Redesigning a minibinder against a four helix bundle protein

The target is a four helix bundle protein from Candidatus Levybacteria.

Target sequence, possibly a single domain: MNNKPTVLRDRLIEFTLDVLGFIKSLPKSVENDVFSKQIIRSASSIGANYSEAMFGHSRIEFIHSINISRKEASETIYWLEVIKKANPKFDKDADLLLEEATSLLKIFVSSVKTAKSGLSK

Starting binder: MSILEEIDEIAKKYRKKILKIYKEEIAKAKTYEEKMEAKRKGRKILGKSDEAFLKIYFPVKVEIFDKKEKQ

Computed backbone of the complex, before any changes:
């Protein structure tokens, strides 16, 4: 019987969909197209690596995958800041996503730190 | 049901209650700005809930791996 962990899963899916909705609202331009491709990859990878971590079979694999989610959250924040500065009319939407991405980053930083504490012995 | 599954079920149940409250607040919003503020507040509380449960979930998961490794 396969019971998938859901605590953060739905939140990460919702974040990815919110990012997709945001980039679809941006003015069409060469730079926004490039930024959109970058952020789609990084935002969706947060949840994908979280899912890998939850179904991992070793502690090293688990911590490695959660740390990748952390790195992808950090990259997503970077792209949101770029998009915000390039598209000032969309500040409110970008700020909402930045707050969520920052919250996710903090969760992954804390989770990696806590999981590594068990390794010290 | 494993201890990890039990932790996840408690968190899911709690998350559903919070989500219901904030869906109601979003539905009451009359302006885009009110809607975004309701989403912001809901995400903040959901985030604190997720963080609290993961602080329990991850160490328990690591402990289970450690027990398997020693066997």
């Amino acid at each position: 019987m396969n019971n998938k962990p859901t605590v953060l899963r739905d939140r990460l899916i919702e974040f990815t969909l919110d990012v997709l909705g945001f980039i679809k609202s941006l003015p069409k331009s060469v730079e926004n197209d490039v930024f959109s491709k970058q952020i789609i990859r990084s935002a969706s990878s947060i949840g994908a690596n979280y899912s890998e971590a939850m179904f991992g079979h070793s502690r090293i694999e688990f911590i490695h995958s959660i740390n990748i989610s952390r790195k992808e959250a950090s990259e997503t924040i970077y792209w949101l800041e770029v998009i915000k500065k390039a598209n000032p009319k969309f500040d409110k939407d970008a700020d909402l996503l930045l707050e969520e991405a920052t919250s996710l980053l903090k969760i992954f930083v804390s989770s990696v730190k806590t999981a590594k504490s068990g390794l010290s012995k | 049901m494993s201890i990890l599954e039990e932790i996840d079920e408690i968190a899911k149940k709690y998350r559903k209650k919070i989500l219901k409250i904030y869906k109601e607040e979003i539905a009451k919003a009359k302006t885009y700005e009110e809607k975004m503020e309701a989403k912001r507040k809901g995400r903040k509380i959901l985030g604190k809930s997720d963080e609290a449960f993961l602080k329990i979930y991850f160490p328990v998961k690591v402990e289970i791996f450690d027990k398997k490794e020693k066997q």

All structures and binding effects described here were computed, and none was measured.

Round 1 combined R15Y in the binder's first helix with M36I and D50F in its second. Arg15 had lain against the target's like-charged Arg11, and Met36 against its Leu96. Asp50 had touched the target's Val7 and Leu8 and formed a salt bridge with Arg11. The variant was predicted to come out behind the incumbent, the best design so far. It had no reliable pose, so any blame on the missing bridge was conjecture.

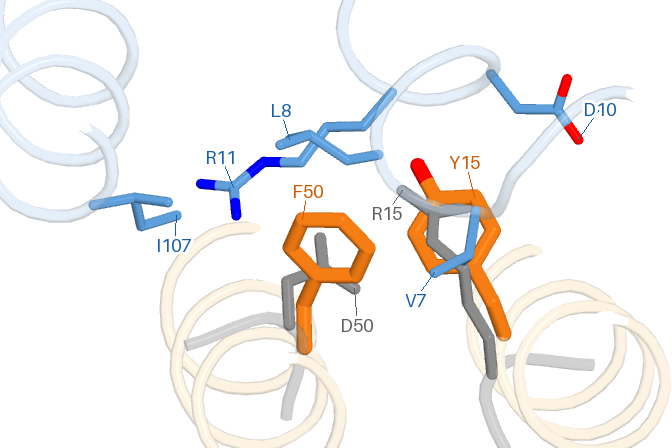
D50F and R15Y near target Val7, Leu8 and Arg11, with old side chains gray, new ones orange and target residues blue. Dashes in these pictures mark polar contacts in a single prediction; the text follows the consensus of the predictions, so the two can differ.

Round 2 paired R15G with R43K in helix 2, where Arg43 had bridged to the target's Asp18. Predicted binding weakened sharply. The complex was too uncertain to interpret, though glycine may have destabilized helix 1.

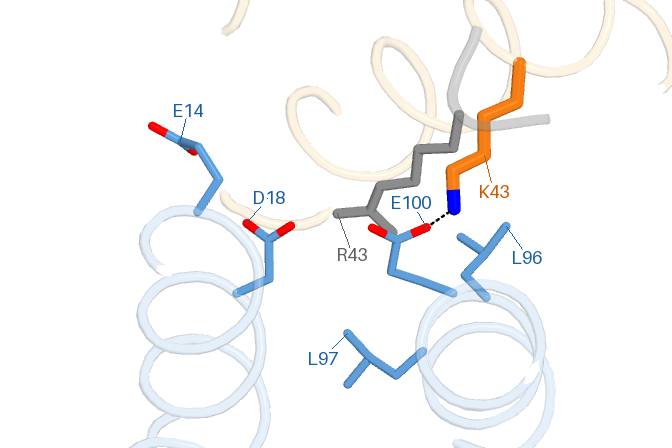
R43K near target Glu14, Asp18 and Leu96.

Round 3 tried A11S, R15Y and Y57E. In helix 1, Ala11 had rested on the target's Val7, while Tyr57 in helix 2 had grazed its Pro5 and Met54. The computed verdict was a badly impaired binder. Again, no dependable structure emerged to explain it.

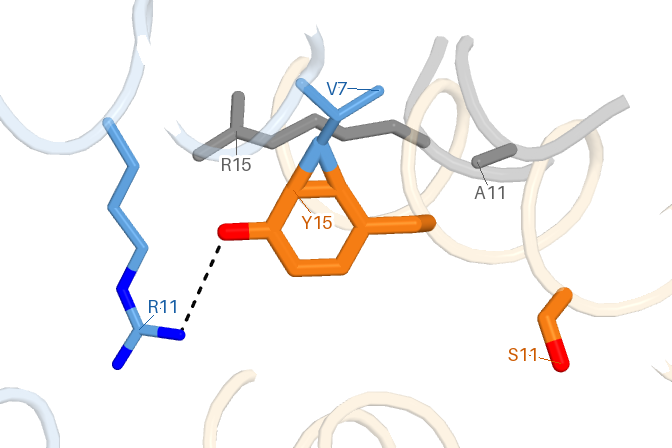
R15Y and A11S near target Val7 and Arg11.

Round 4 introduced K12S in helix 1 and V62L and F65M late in helix 2. Lys12 had touched the target's Thr6, Val62 its Phe62 and Ala115, and Phe65 its Gly56–Arg59 stretch and Phe62. The set was a predicted gain for binding and became the incumbent. Leu62 additionally reached the target's Arg59, Met65 kept only His57 and Ser58, and Ser12 skimmed Val7. The longer leucine may have filled its site better, but no substitution was tested alone.

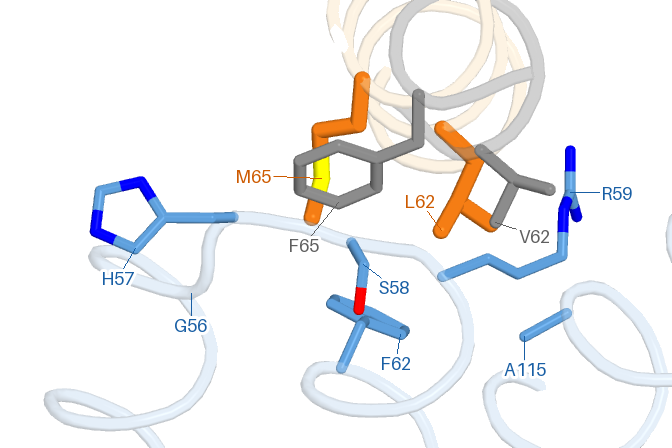
F65M and V62L near target His57, Ser58, Arg59, Phe62 and Ala115.

Round 5 made D50N, M65F and E69D in helix 2. Asp50 had bridged to the target's Arg11, Met65 had met its His57 and Ser58, and Glu69 had brushed Ser58. The prediction was a probable impairment. Phe65 recovered its broad footprint and Asp69 still brushed Ser58. Neutral Asn50 hydrogen-bonded to the target's Arg11 and Val7 backbone, perhaps a poor substitute for a charge pair.

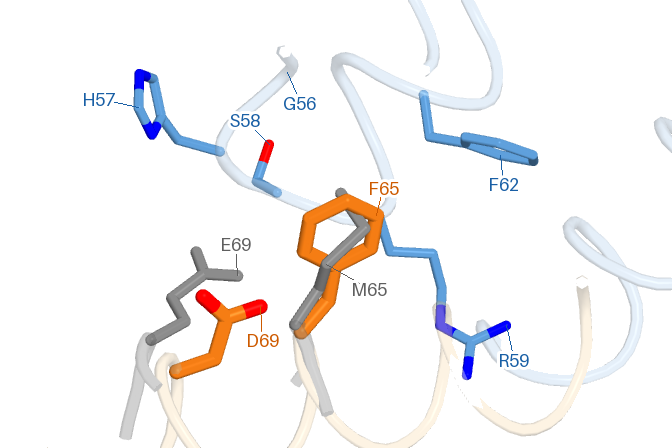
M65F and E69D near target Gly56, His57, Ser58, Arg59 and Phe62.

Round 6 tested M36D and L54F in helix 2. Met36 had lain on the target's Asp93 and Leu96, and Leu54 on its Leu8. The pair was expected to finish far behind the incumbent. Phe54 added the target's Val7 and Ile107, but Asp36 hardly reached Leu96, and the binder's Tyr32 and Glu33 lost their polar links. A carboxylate plausibly suited neither the greasy leucine nor the acidic Asp93.

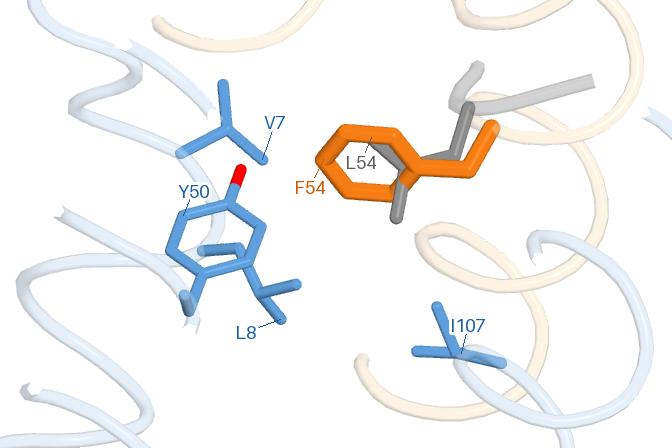
L54F near target Val7, Leu8 and Ile107.

Round 7 applied Y57Q and E69D, where the old residues had only grazed the target's Met54 and Ser58, respectively. Modelled binding weakened. Asp69 settled on Ser58, Gln57 found no lasting partner, and some packing elsewhere disappeared. These small shifts offered no clear cause.

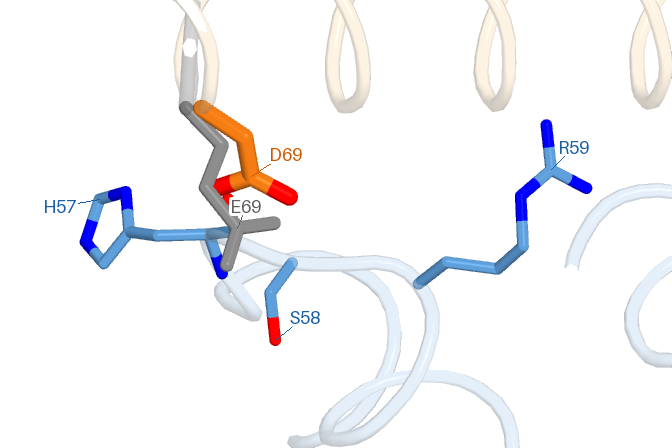
E69D near target His57, Ser58 and Arg59.

Round 8 combined E5D in helix 1 with F58L, L62Y and E69R. Glu5 had lacked a stable partner. On the target, Phe58 had covered Tyr50, Met54, Phe62 and Ser111, Leu62 had met Arg59, Phe62 and Ala115, and Glu69 had brushed Ser58. The predicted verdict was an impaired binder. Leu58 covered less, yet Asp5 bridged to the target's Lys4, Tyr62 hydrogen-bonded to its Ser111 backbone, and Arg69 leaned on Ser58. The new polar bonds apparently did not ensure a better fit.

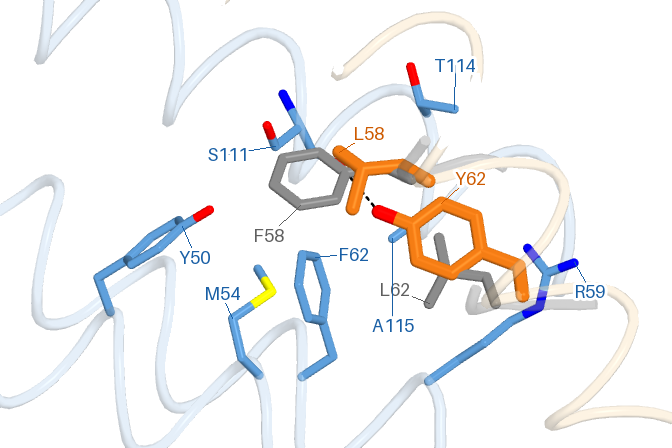
L62Y and F58L near target Met54, Arg59, Phe62, Ser111 and Ala115.

Round 9 paired F58L with D8E in helix 1, where Asp8 had touched the target's Thr6 and hydrogen-bonded to its Val7 backbone. This was a computed gain for binding, and both substitutions were kept. Glu8 merely skimmed the target's Pro5, and Leu58 retained only Phe62 and Ser111. The thinner contacts did not explain the gain, but the large ring at binder position 58 seemed dispensable.

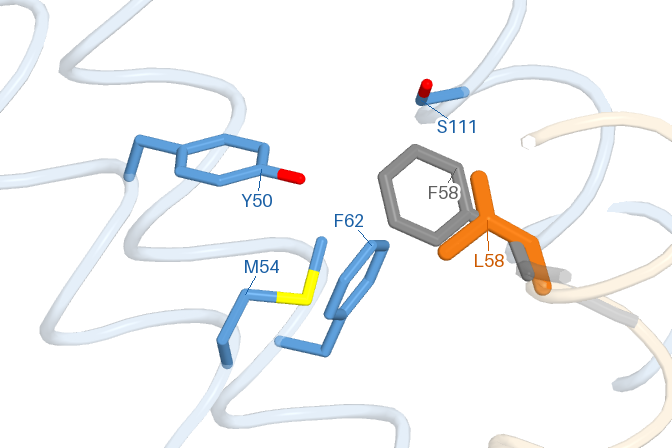
F58L near target Tyr50, Met54, Phe62 and Ser111.

Round 10 made D66Q and K70Y near the binder's C-terminus. Asp66 had formed a salt bridge with the target's Arg59, while Lys70 had no regular partner. The model indicated a probable impairment. Tyr70 stayed unengaged and Gln66 offered Arg59 a neutral hydrogen bond, so the lost charge pairing was the likelier cause.

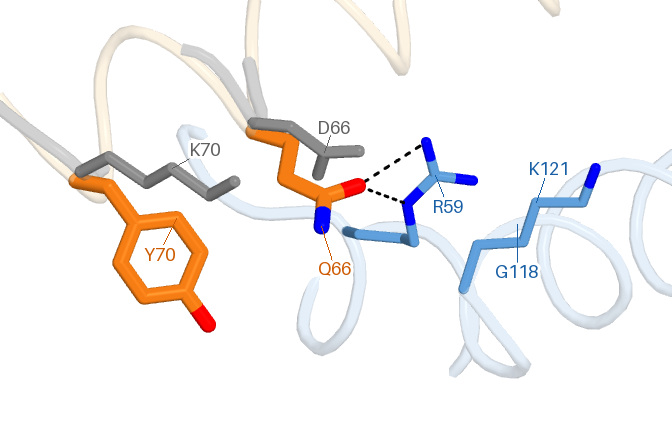
D66Q and K70Y near target Arg59, Gly118 and Lys121.

Round 11 tried R43K, F53Y and L54V in helix 2. Arg43 had bridged to the target's Asp18 and touched its Leu96, Phe53 had grazed its Val7, and Leu54 had met its Leu8. The variant was predicted to come out level with the incumbent, which stayed. Lys43 preserved the bridge, Tyr53 rested on Val7, and the shorter Val54 made only glancing contacts. Small gains and losses may have cancelled. Lysine's tolerance here also cast suspicion on R15G in round 2.

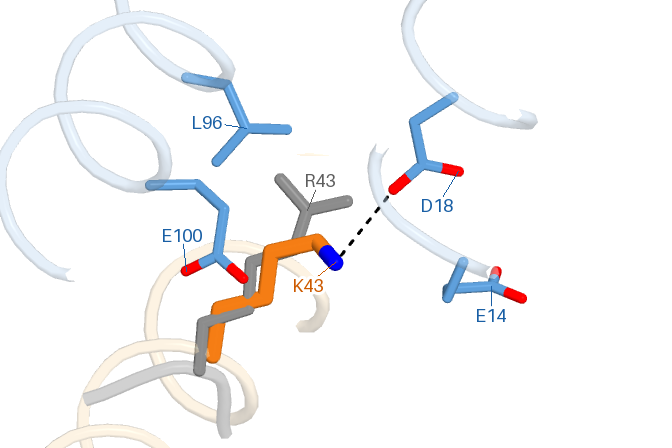
R43K near target Glu14, Asp18 and Leu96.

Round 12 introduced M36I and G47A in helix 2. Met36 had touched the target's Asp93 and Leu96, and Gly47 had just reached its Arg11. Predicted binding strengthened, giving a new incumbent. Ile36 lay against the target's Lys92 and Leu96, while Ala47 skimmed Arg11 and Ser103. Isoleucine kept the site hydrophobic and alanine may have steadied the helix, so either could have helped.

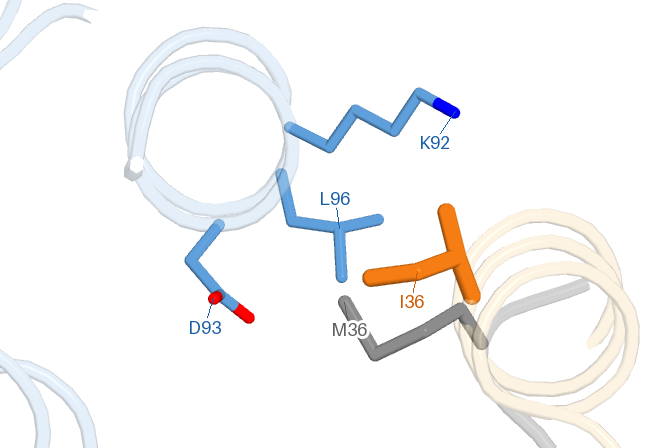
M36I near target Lys92, Asp93 and Leu96.

Round 13 tested K39Y and L62M in helix 2. Lys39 had rested on the target's Leu96, and Leu62 on its Arg59, Phe62 and Ala115. The computed verdict was an impaired binder. Both replacements kept those partners, but the binder's Tyr32 and Ile36 lost packing around the target's Lys92. The bulky Tyr39 might have disturbed that patch.

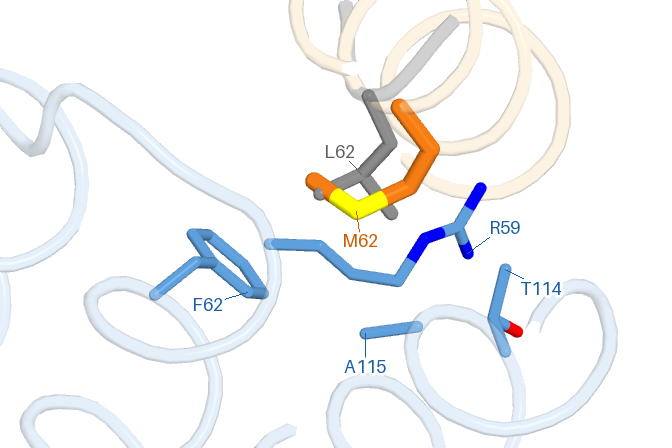
L62M near target Arg59, Phe62 and Ala115.

Round 14 combined I36D, E51Q, K61L and D66Q along helix 2. On the target, Ile36 had touched Lys92 and Leu96, and Glu51 had met Ile107 and bridged to Lys106. Lys61 had packed against Met54 and bonded to its backbone, and Asp66 had bridged to Arg59. The set was a large predicted loss for binding. Asp36 scarcely reached Leu96, Gln51 disengaged, Leu61 kept only the packing, and Gln66 made a neutral hydrogen bond. Lost charge pairs and a poorly placed aspartate probably compounded one another.

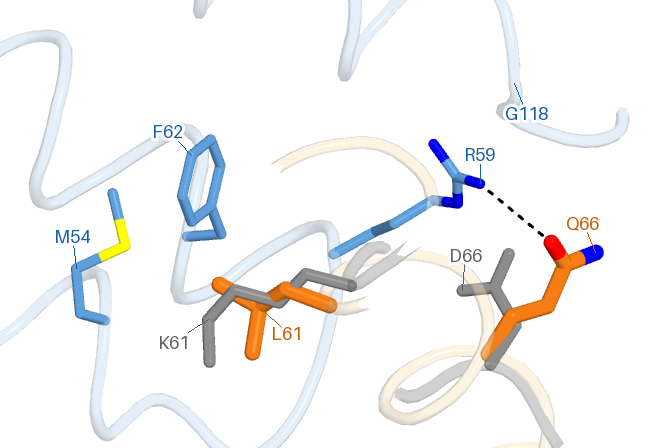
K61L and D66Q near target Met54, Arg59 and Phe62.

Round 15 made Y32H, G42A, L46T and K61F in helix 2. Tyr32 had touched the target's Lys92 and hydrogen-bonded to its Asp93, Lys61 had held its Met54, and Gly42 and Leu46 had no consistent partners. The prediction was a probable improvement, and all the substitutions carried forward. His32 kept the hydrogen bond, Phe61 lay on the target's Met54 and Phe62, and Ala42 and Thr46 stayed unengaged. An aromatic ring plausibly suited that hydrophobic patch, though helix stabilization by Ala42 could also have contributed.

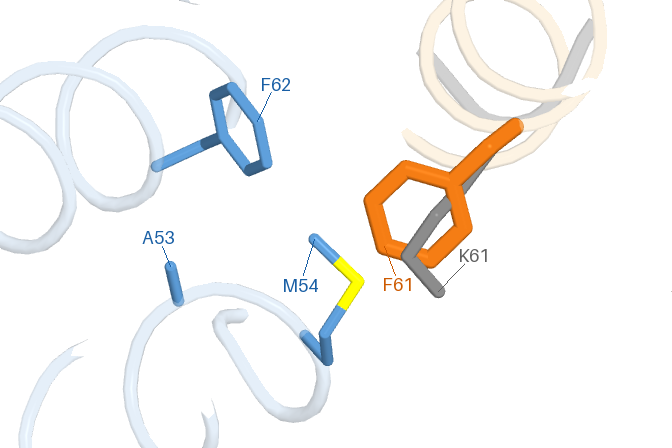
K61F near target Ala53, Met54 and Phe62.

Round 16 tried R15Y, K16E and D50F. Arg15 had still lain beside the target's Arg11, Asp50 had bridged to it and touched Leu8, and Lys16 in helix 1 had no partner. The variant was expected to fall far behind the incumbent. Tyr15 moved to the target's Val7, Phe50 covered Val7, Leu8 and Arg11, and Glu16 stayed free. The added packing seemingly could not replace the bridge.

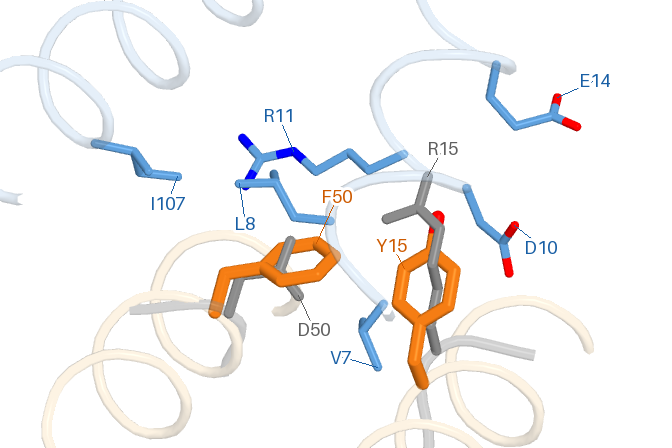
D50F and R15Y near target Val7, Leu8 and Arg11.

Round 17 applied E5D, R15M and D66Y. Glu5 had touched the target's Lys4, Arg15 its Arg11, and Asp66 had bridged to its Arg59. Modelled binding weakened greatly. Asp5 let go, Met15 stayed on Arg11, and Tyr66 spread across the target's Gly56–Arg59 stretch and Phe62. The binder shifted, perhaps because a bulky ring had replaced a charged anchor.

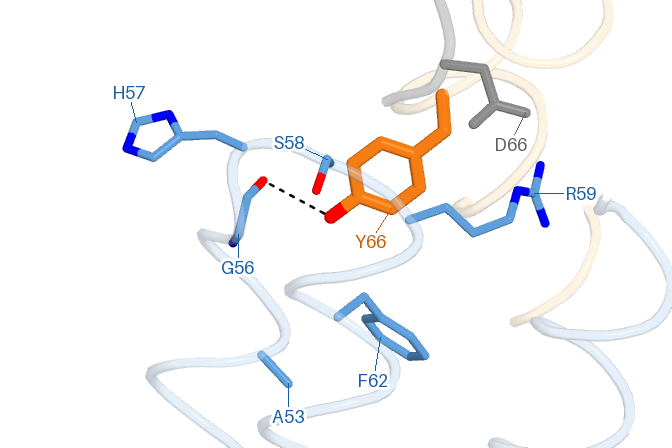
D66Y near target Gly56, His57, Ser58, Arg59 and Phe62.

Round 18 revisited R15Y and D50F, the positions flanking the target's Arg11, without K16E. The predicted verdict was an impaired binder. Tyr15 touched the target's Asp10, Arg11 and Glu14, and Phe50 packed as in round 16. The milder setback suggested that K16E had added harm despite touching nothing.

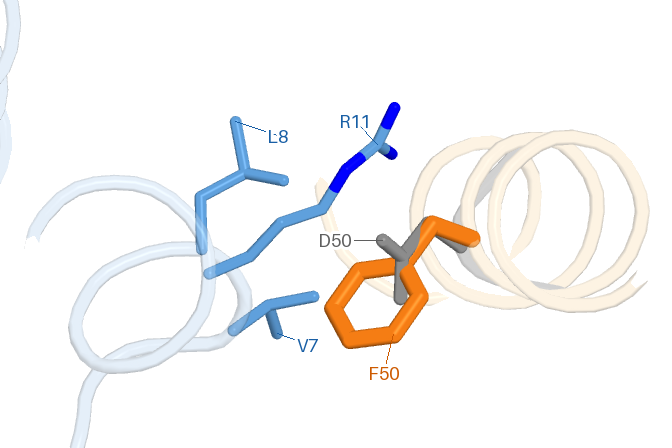
D50F near target Val7, Leu8 and Arg11.

Round 19 paired D50F with E33D, where Glu33 in helix 2 had rested on the target's Lys92. The pair was a large computed loss for binding. Asp33 gained a bridge to Lys92, but Phe50 gave up the one to Arg11. Its ring occupied the target's Val7, Leu8 and Ile107, while the binder's Leu54 lost Val7 and Leu8, suggesting competition for that surface.

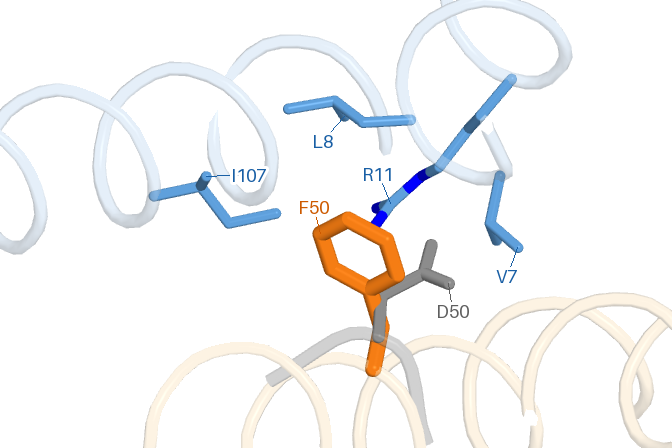
D50F near target Val7, Leu8, Arg11 and Ile107.

The best design was the round 15 incumbent, predicted to bind far better than the start, with a confidently modelled interface. It carried D8E, K12S, Y32H, M36I, G42A, L46T, G47A, F58L, K61F, V62L and F65M.

Final binder: MSILEEIEEIASKYRKKILKIYKEEIAKAKTHEEKIEAKRKARKITAKSDEAFLKIYLPVFLEIMDKKEKQ

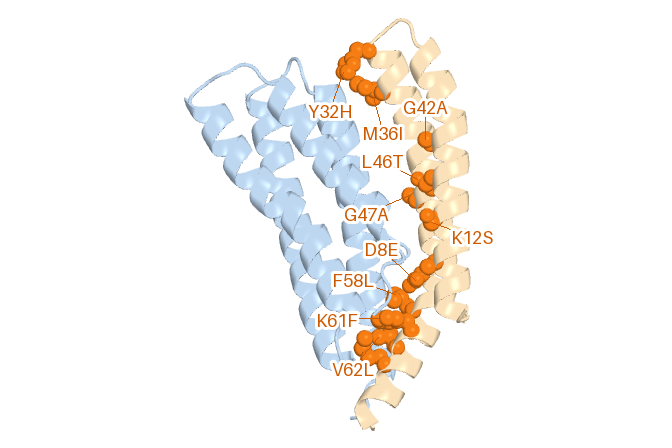
The final complex, with the target pale blue, the binder pale orange and side chains that differ from the start as orange spheres.

The predictions favored a second helix carrying hydrophobic side chains between charged anchors, though every inference came from grouped substitutions. Binder Ile36 suited the target's Leu96, and Leu54 its Val7, Leu8 and Ile107. Binder Leu58, Phe61 and Leu62 surrounded the target's Phe62, with Met65 on the adjacent loop. The preferred anchors were binder Asp50 against target Arg11, Asp66 against Arg59, Arg40 against Glu99, a positive residue at 43 against Asp18, and a hydrogen-bonding residue at 32 against Asp93.

The predictions disfavored aspartate at binder position 36 and neutral or aromatic replacements at 50 and 66, even when these touched more of the target. Every variant that replaced binder Arg15 also fared worse, so its closeness to the target's Arg11 was not reason enough to remove it.